# Side-chain recognition between a minibinder and a DUF4376 protein

The target is a DUF4376 domain-containing protein from Devosiaceae.

Target sequence: MAEDWSKVAQEVEAALASIGDVSQPNGYPATIRRVVPGTPDPSTPWIPTEPTITYTPVIALQSDKELRDINGTLIGMTKRTVTISGAAGIAPTDDDTILLGEALTFADAADDATHAWEEIQAVRALSPAGIAVLYDLDLAL

Starting binder sequence: MSEEEELEILAFLLRSLKKLPKDGKKPLIYMISDAARDGSPDSWEDALEFVEEHKVIKEEEND

All structures and binding effects described here are computed by a model, and none is measured.

## The faces of the two binder helices

In the first trial, the A11V substitution is predicted to reduce affinity for the target. Ala11, in the binder's first helix, rests against the target's Glu3 and Trp5, and valine reaches the same residues. Its neighbours suffer, however: binder Leu10 loses target Trp5, and binder Arg15 loses target Val8. The branched side chain probably holds the helix away from a surface that a methyl group fits closely. Ala11 stays.

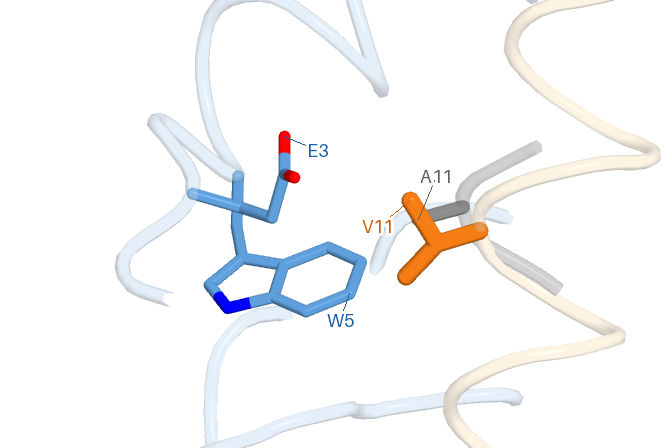
A11V is shown beside target Glu3 and Trp5, with the old side chain in gray, the new one in orange and the target's residues in blue. Here and below, any dashes link polar atoms that lie close in one sampled model; a bond that most other predictions lack is treated as absent in the text.

By the model's reckoning, the I29W variant is a weaker binder than the running best, still the starting design. Ile29, in the binder's second helix, lies against target Leu16 and Leu61. Tryptophan keeps these and adds target Val12, Ile19 and Thr83, but the binder shifts. Its Arg37 gains contact with target Asp136, while its Leu10 comes away from target Trp5, Leu126 and Pro128. The large ring seems to gain local contact at the expense of the other helix, and the change is dropped.

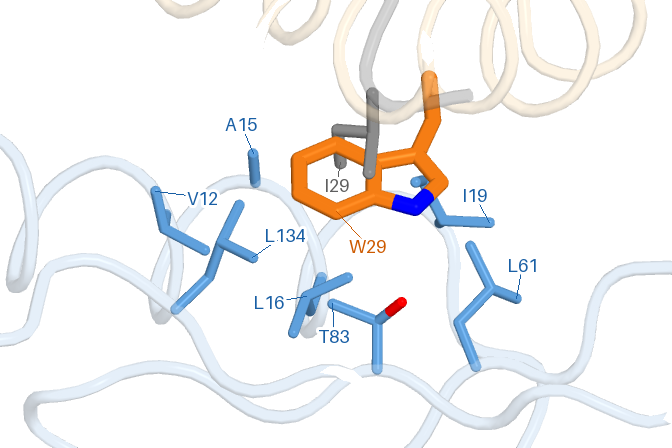
I29W is shown with target Val12, Leu16, Ile19, Leu61 and Thr83.

The binder is next changed by L10F/K25R/R37D. What follows for predicted binding is severe impairment. The model cannot place this variant reliably, so only the old contacts offer clues. Binder Leu10 sits among target Trp5, Leu126 and Pro128, Lys25 lies along target Ser18 and Ile19, and Arg37 forms a salt bridge with target Asp138. Aspartate could turn that attraction into repulsion, and phenylalanine could crowd its site, but neither effect is isolated. None of the changes is kept.

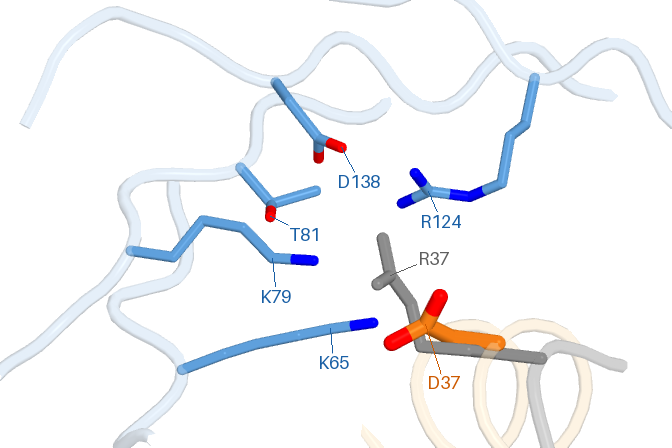
R37D is shown with target Lys65, Lys79, Arg124 and Asp138.

With L10I installed, the design is expected to be a superior binder. Isoleucine retains target Trp5 and Leu126 but gives up Pro128, and binder Ala36 loses its contact with target Leu126. These losses do not explain the gain. Possibly a side chain that branches close to the backbone fits better between the tryptophan and the leucine. The L10I variant becomes the running best.

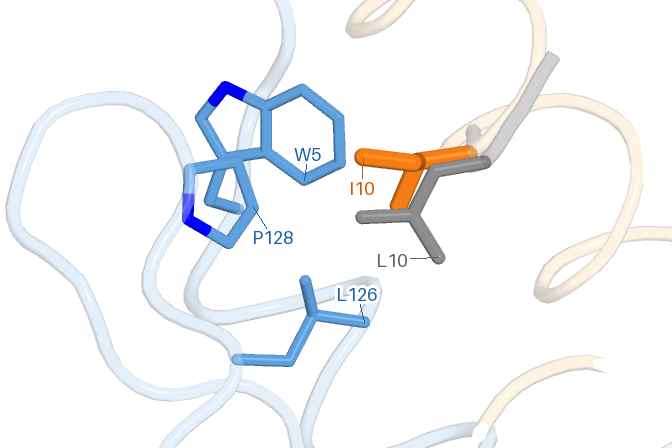
L10I is shown with target Trp5, Leu126 and Pro128.

## Around the target's Ile19 and Leu61

Per the model, L17F/I29K/I32M greatly impairs recognition of the target. In the running best, binder Leu17 touches target Val12 and Ala15, Ile29 meets target Leu16, Leu61 and Thr83, and Ile32 grazes target Leu126 and Leu134. The variant binds in a different orientation, with Phe17 and Lys29 both against target Ile19 and Met32 only brushing Leu61. Putting a charge on the nonpolar patch beneath position 29 is a plausible cause, although the other two changes may contribute. The set is discarded.

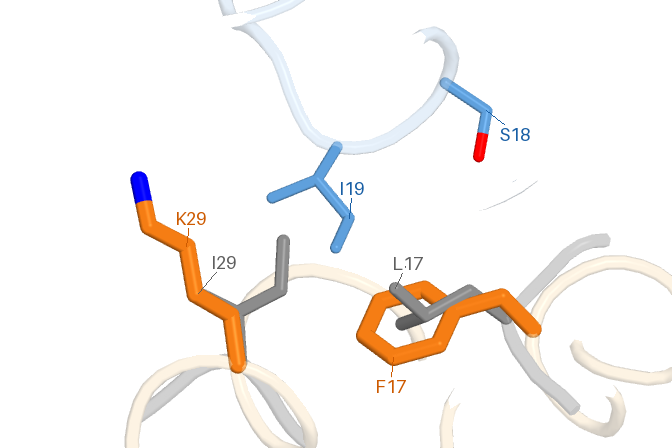
I29K and L17F are shown near target Ser18 and Ile19, with the old binder laid onto the new pose.

The L7I/K26L/Y30Q substitutions are predicted to reduce affinity sharply. Binder Ile7 keeps target Trp5 and Pro128, Leu26 keeps target Ile19 and Leu61, and Lys22 gains Ile19. The visible loss is at position 30. Tyrosine there covers target Leu61 and Ser63 and hydrogen-bonds to the backbone of Gln62, whereas glutamine makes only glancing contact with Ser63. Lost coverage of this strand may be responsible, though the trial cannot separate the changes. The running best stands.

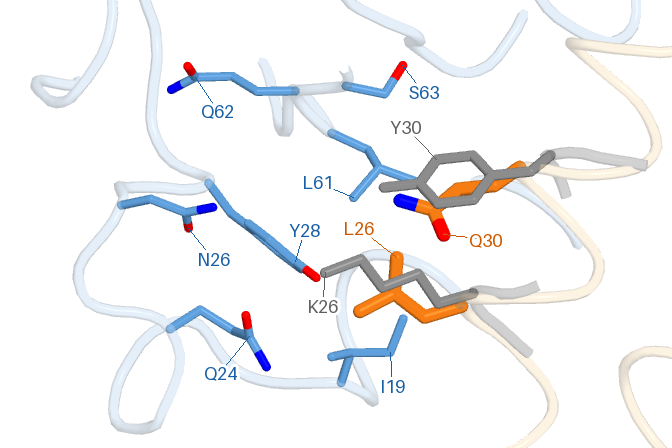
K26L and Y30Q are shown with target Ile19, Leu61, Gln62 and Ser63.

As the model sees it, the K26R variant is about as good a binder as the running best. Like lysine, arginine lays its long stem against target Ile19 and Leu61. It also reaches target Tyr28 and forms a hydrogen bond to it. A bond at an exposed site often merely replaces one to water, which may be why no benefit appears. The change is not adopted here.

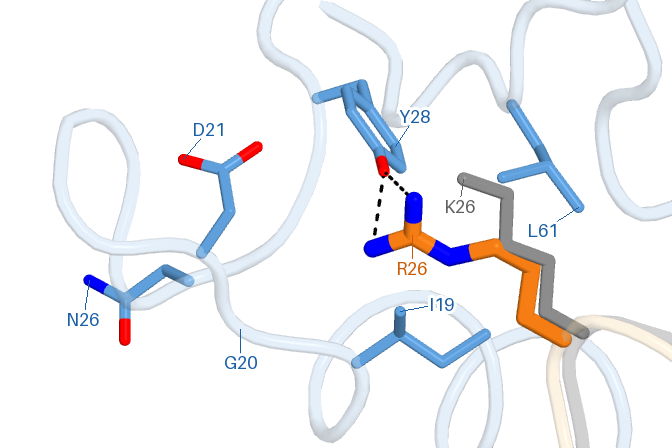
K26R is shown with target Ile19, Tyr28 and Leu61.

Next the binder is changed by L7I/L14Y/Y30A. The predicted consequence is a heavy loss of binding. No reliable bound structure emerges. In the running best, binder Leu14 nestles among target Val8, Val12 and Val133, a nonpolar site that is likely to suit neither the bulk nor the hydroxyl of tyrosine. Alanine also removes the ring at position 30 from the target's strand. Either could matter, as could the change at position 7, and all three are rejected.

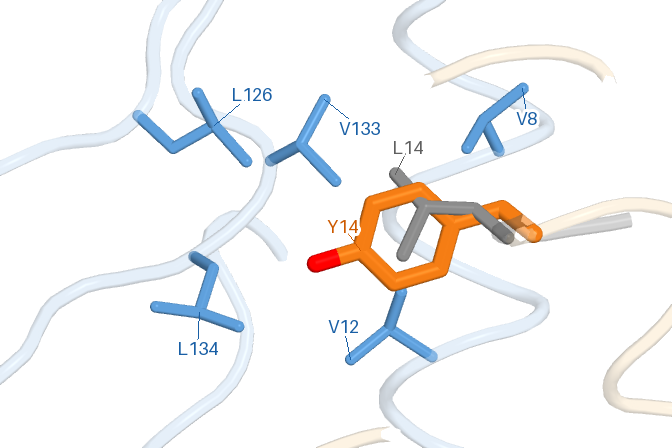
L14Y is shown with target Val8, Val12 and Val133.

## The binder's amino-terminal end and second helix

With E4D installed, the design should prove a roughly equivalent binder. Binder Glu4 only skims target Met1, and the shorter aspartate has no consistent partner. Elsewhere, binder Lys22 picks up target Ile19. Position 4 lies at the fringe of the interface, where shortening a side chain without altering its charge apparently matters little. Glu4 is retained.

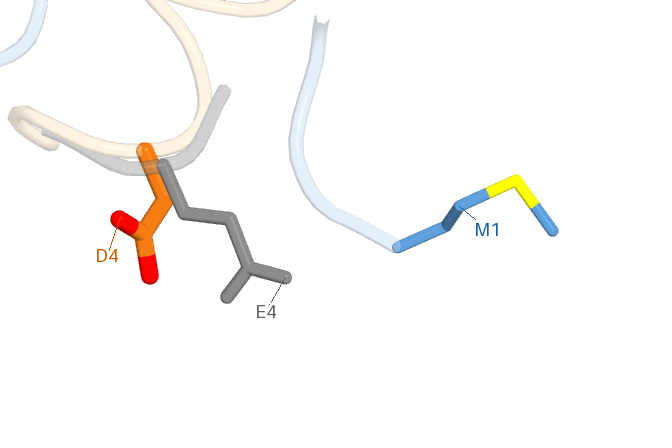
E4D is shown with target Met1.

According to the model, I10N/K22H/K26P severely impairs recognition. Again the binder has no dependable placement. Asparagine puts a polar amide where binder Ile10 meets target Trp5 and Leu126. Proline removes the lysine stem that lies on target Ile19 and Leu61, and it may also distort the second helix. Binder Lys22 has only a marginal contact with target Ser18 to lose. The changes at 10 and 26 are therefore the likelier causes, and nothing is carried forward.

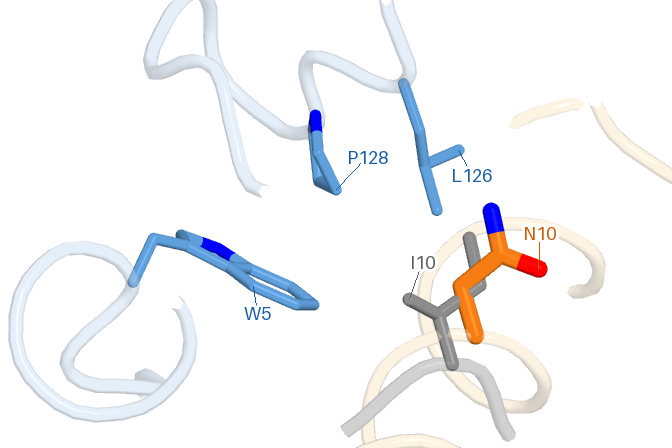
I10N is shown with target Trp5, Leu126 and Pro128.

The L7M/K26Q/S33I substitutions are together about neutral with respect to predicted affinity. Binder Met7 adds target Ala129 to the existing contacts with Trp5 and Pro128, while Gln26 keeps target Leu61 but lets go of Ile19. Ile33 trades the serine's hydrogen bond to target Asp136 for nonpolar contact with that residue and Thr83. Binder Arg15 gains target Glu11, and Ile29 loses target Leu16. Gains and losses may cancel, and the L10I variant remains the running best.

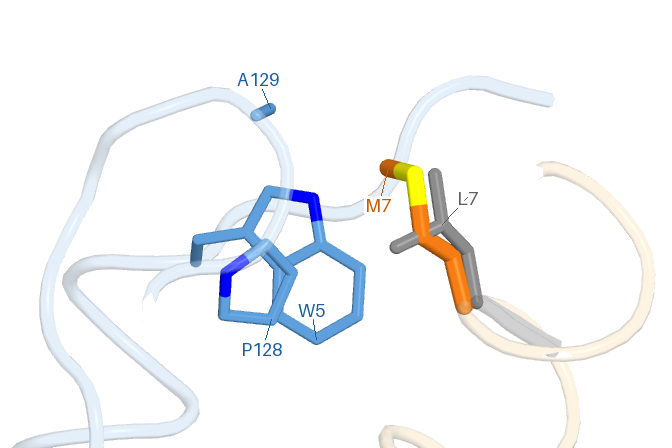
L7M is shown with target Trp5, Pro128 and Ala129.

## The target's strands and the site beside Trp5

By the model's estimate, the L7N/Y30L/S33R variant is a stronger binder than the running best. Binder Asn7 still touches target Trp5 and Pro128. Leu30 keeps target Ser63 but lacks the tyrosine's contact with Leu61 and its hydrogen bond to the Gln62 backbone, which binder Lys26 now supplies. Arg33 hydrogen-bonds to target Thr81 and lies against Asp136, whose negative charge should suit it. Binder Lys22 also gains target Ile19 and a bond to the Gly20 backbone, while Ile29 loses target Leu16.

The new polar contacts may account for the gain, but no single change can be credited. The result does show that position 30 need not be aromatic. All three changes enter the running best.

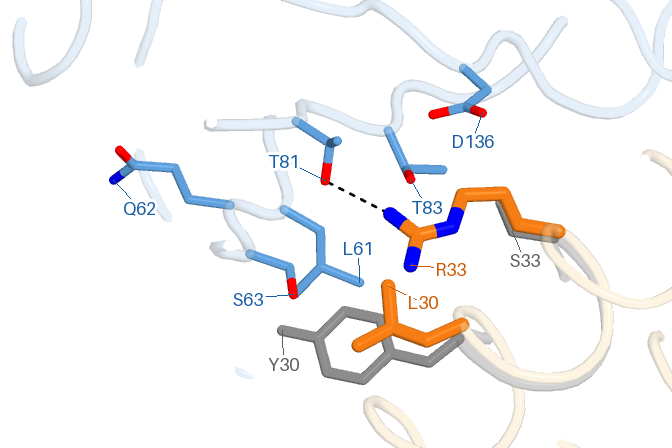
Y30L and S33R are shown with target Leu61, Gln62, Ser63, Thr81 and Asp136.

The binder is then changed by I10R. What follows, in the prediction, is impaired binding. Arginine keeps target Leu126 but loses Trp5. Binder Leu14 also loses target Val12, and Lys26 its bond to the Gln62 backbone, although Ile29 regains target Leu16. A long, charged side chain appears to fit this nonpolar site poorly and to unsettle both helices. Ile10 stays.

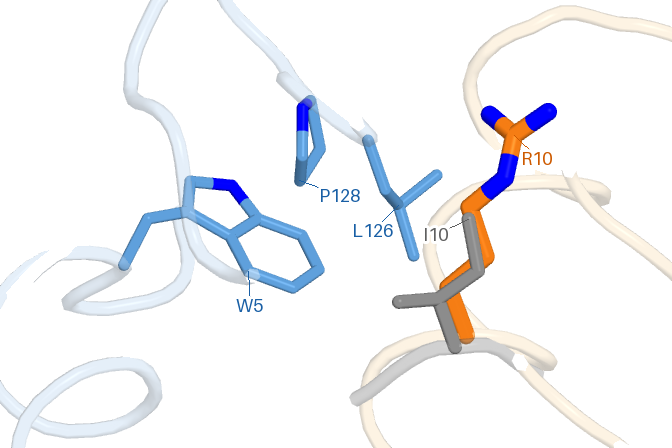
I10R is shown with target Trp5, Leu126 and Pro128.

With I10V installed, the design is predicted to be an essentially equivalent binder. Valine touches target Trp5 and Leu126 just as isoleucine does, so the extra carbon seems dispensable. Taken with the leucine and arginine results, this suggests that the site prefers a compact nonpolar side chain branched at its beta carbon. The running best keeps isoleucine.

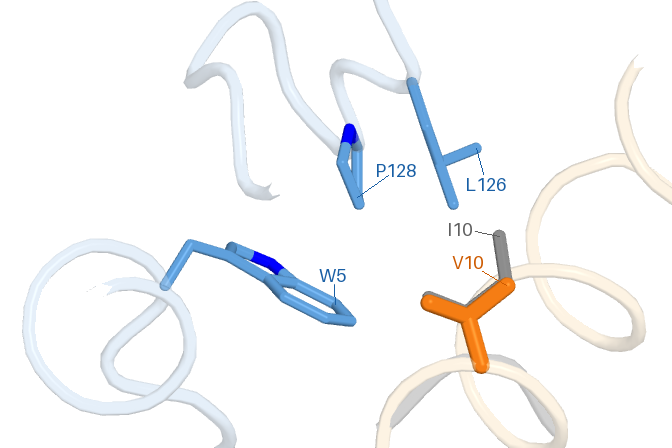
I10V is shown with target Trp5, Leu126 and Pro128.

## The second helix and the target's Ser18 to Gly20

In the model, K26R/L28A/I32V enhances recognition of the target. Binder Arg26 preserves the lysine's contact with target Leu61 and its bond to the Gln62 backbone, and it adds Ile19. Position 28 has no lasting target contact as either leucine or alanine, and Val32 grazes target Leu126 and Leu134 as isoleucine did. Binder Lys25 gains target Ser18, Ile29 exchanges target Thr83 for Leu16, and Lys22 loses its bond to the Gly20 backbone.

K26R alone was neutral in an earlier background, so it cannot simply be given the credit. The smaller residues at 28 and 32 may let the helix settle differently. This variant becomes the running best.

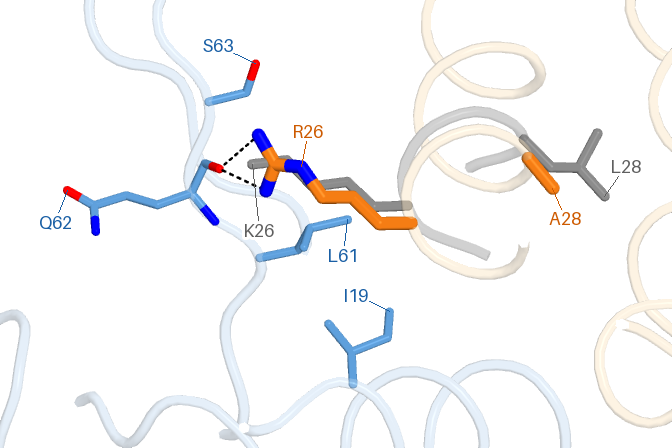
K26R and L28A are shown with target Ile19, Leu61, Gln62 and Ser63.

The R15P/K22Y/L30D substitutions are predicted to reduce affinity greatly. Binder Pro15 still touches target Glu11, but it forfeits the salt bridge to Glu3 and probably strains the first helix. Tyr22 moves from target Ser18 to Ile19 and bonds to its backbone. Asp30 exchanges the leucine's contacts with target Leu61 and Ser63 for a hydrogen bond to Ser63, to which binder Arg33 also bonds. Meanwhile binder Leu17, Lys25 and Ile29 lose target Val12, Ala15 and Leu16, respectively. The new hydrogen bonds apparently cannot offset these losses, and the set is dropped.

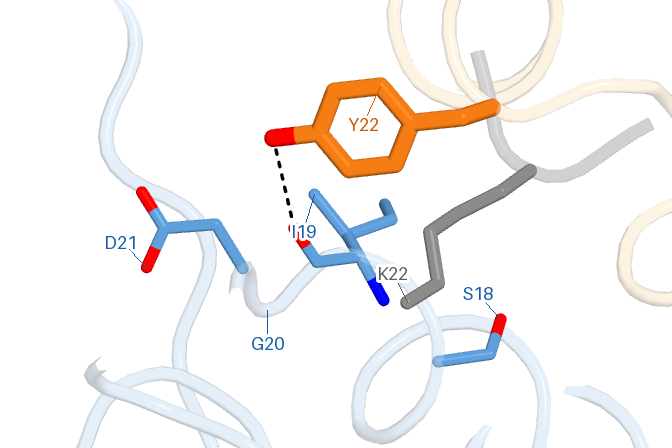
K22Y is shown with target Ser18, Ile19 and Gly20.

## The assembled interface

The best design overall carries L7N/L10I/K26R/L28A/Y30L/I32V/S33R. It is predicted to bind far better than the starting design, and its modelled interface is a confident one.

Final binder sequence: MSEEEENEIIAFLLRSLKKLPKDGKRPAILMVRDAARDGSPDSWEDALEFVEEHKVIKEEEND

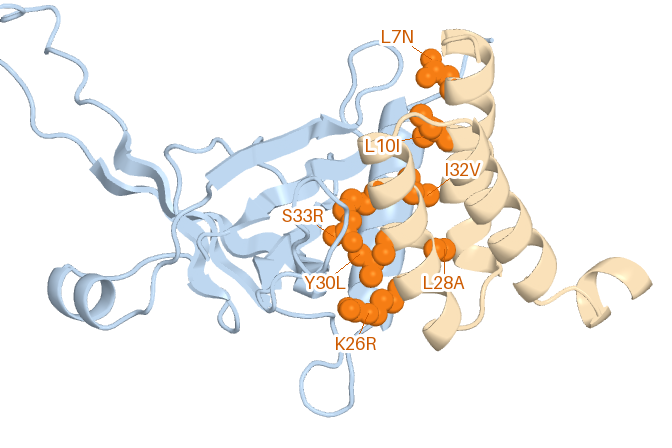
The final complex is shown with the target in pale blue, the binder in pale orange and the side chains that differ from the start as orange spheres.

On the binder's first helix, the predictions favor close-fitting nonpolar side chains: isoleucine or valine at 10 against target Trp5 and Leu126, and alanine over valine at 11. Leu14 and Leu17 cover the target's Val8, Val12, Ala15 and Val133, while Arg15 and Lys18 pair with its Glu3 and Glu11, though none of these is tested alone. Positions 4 and 7 appear more tolerant.

On the second helix, they favor isoleucine at 29 over target Leu16 and Leu61, and leucine or tyrosine at 30 beside Leu61 and Ser63. Position 26 suits a long basic residue that can lie along target Ile19 and Leu61 and reach the Gln62 backbone. Toward the helix's end, the best design matches the target's polar strands, with Arg33 at Thr81 and Asp136, Asp34 at Lys65, and Arg37 at Asp136 and Asp138.

The predictions argue most directly against extra bulk at 11 or 29 and against arginine at 10. With less certainty, because the changes come in groups, they also disfavor proline within the helices, aromatic rings at 10, 14 or 17, lysine at 29, small or polar residues at 30, and an acid at 37. Throughout, they favor changes that leave both helices seated over those that add contacts at one site while loosening another.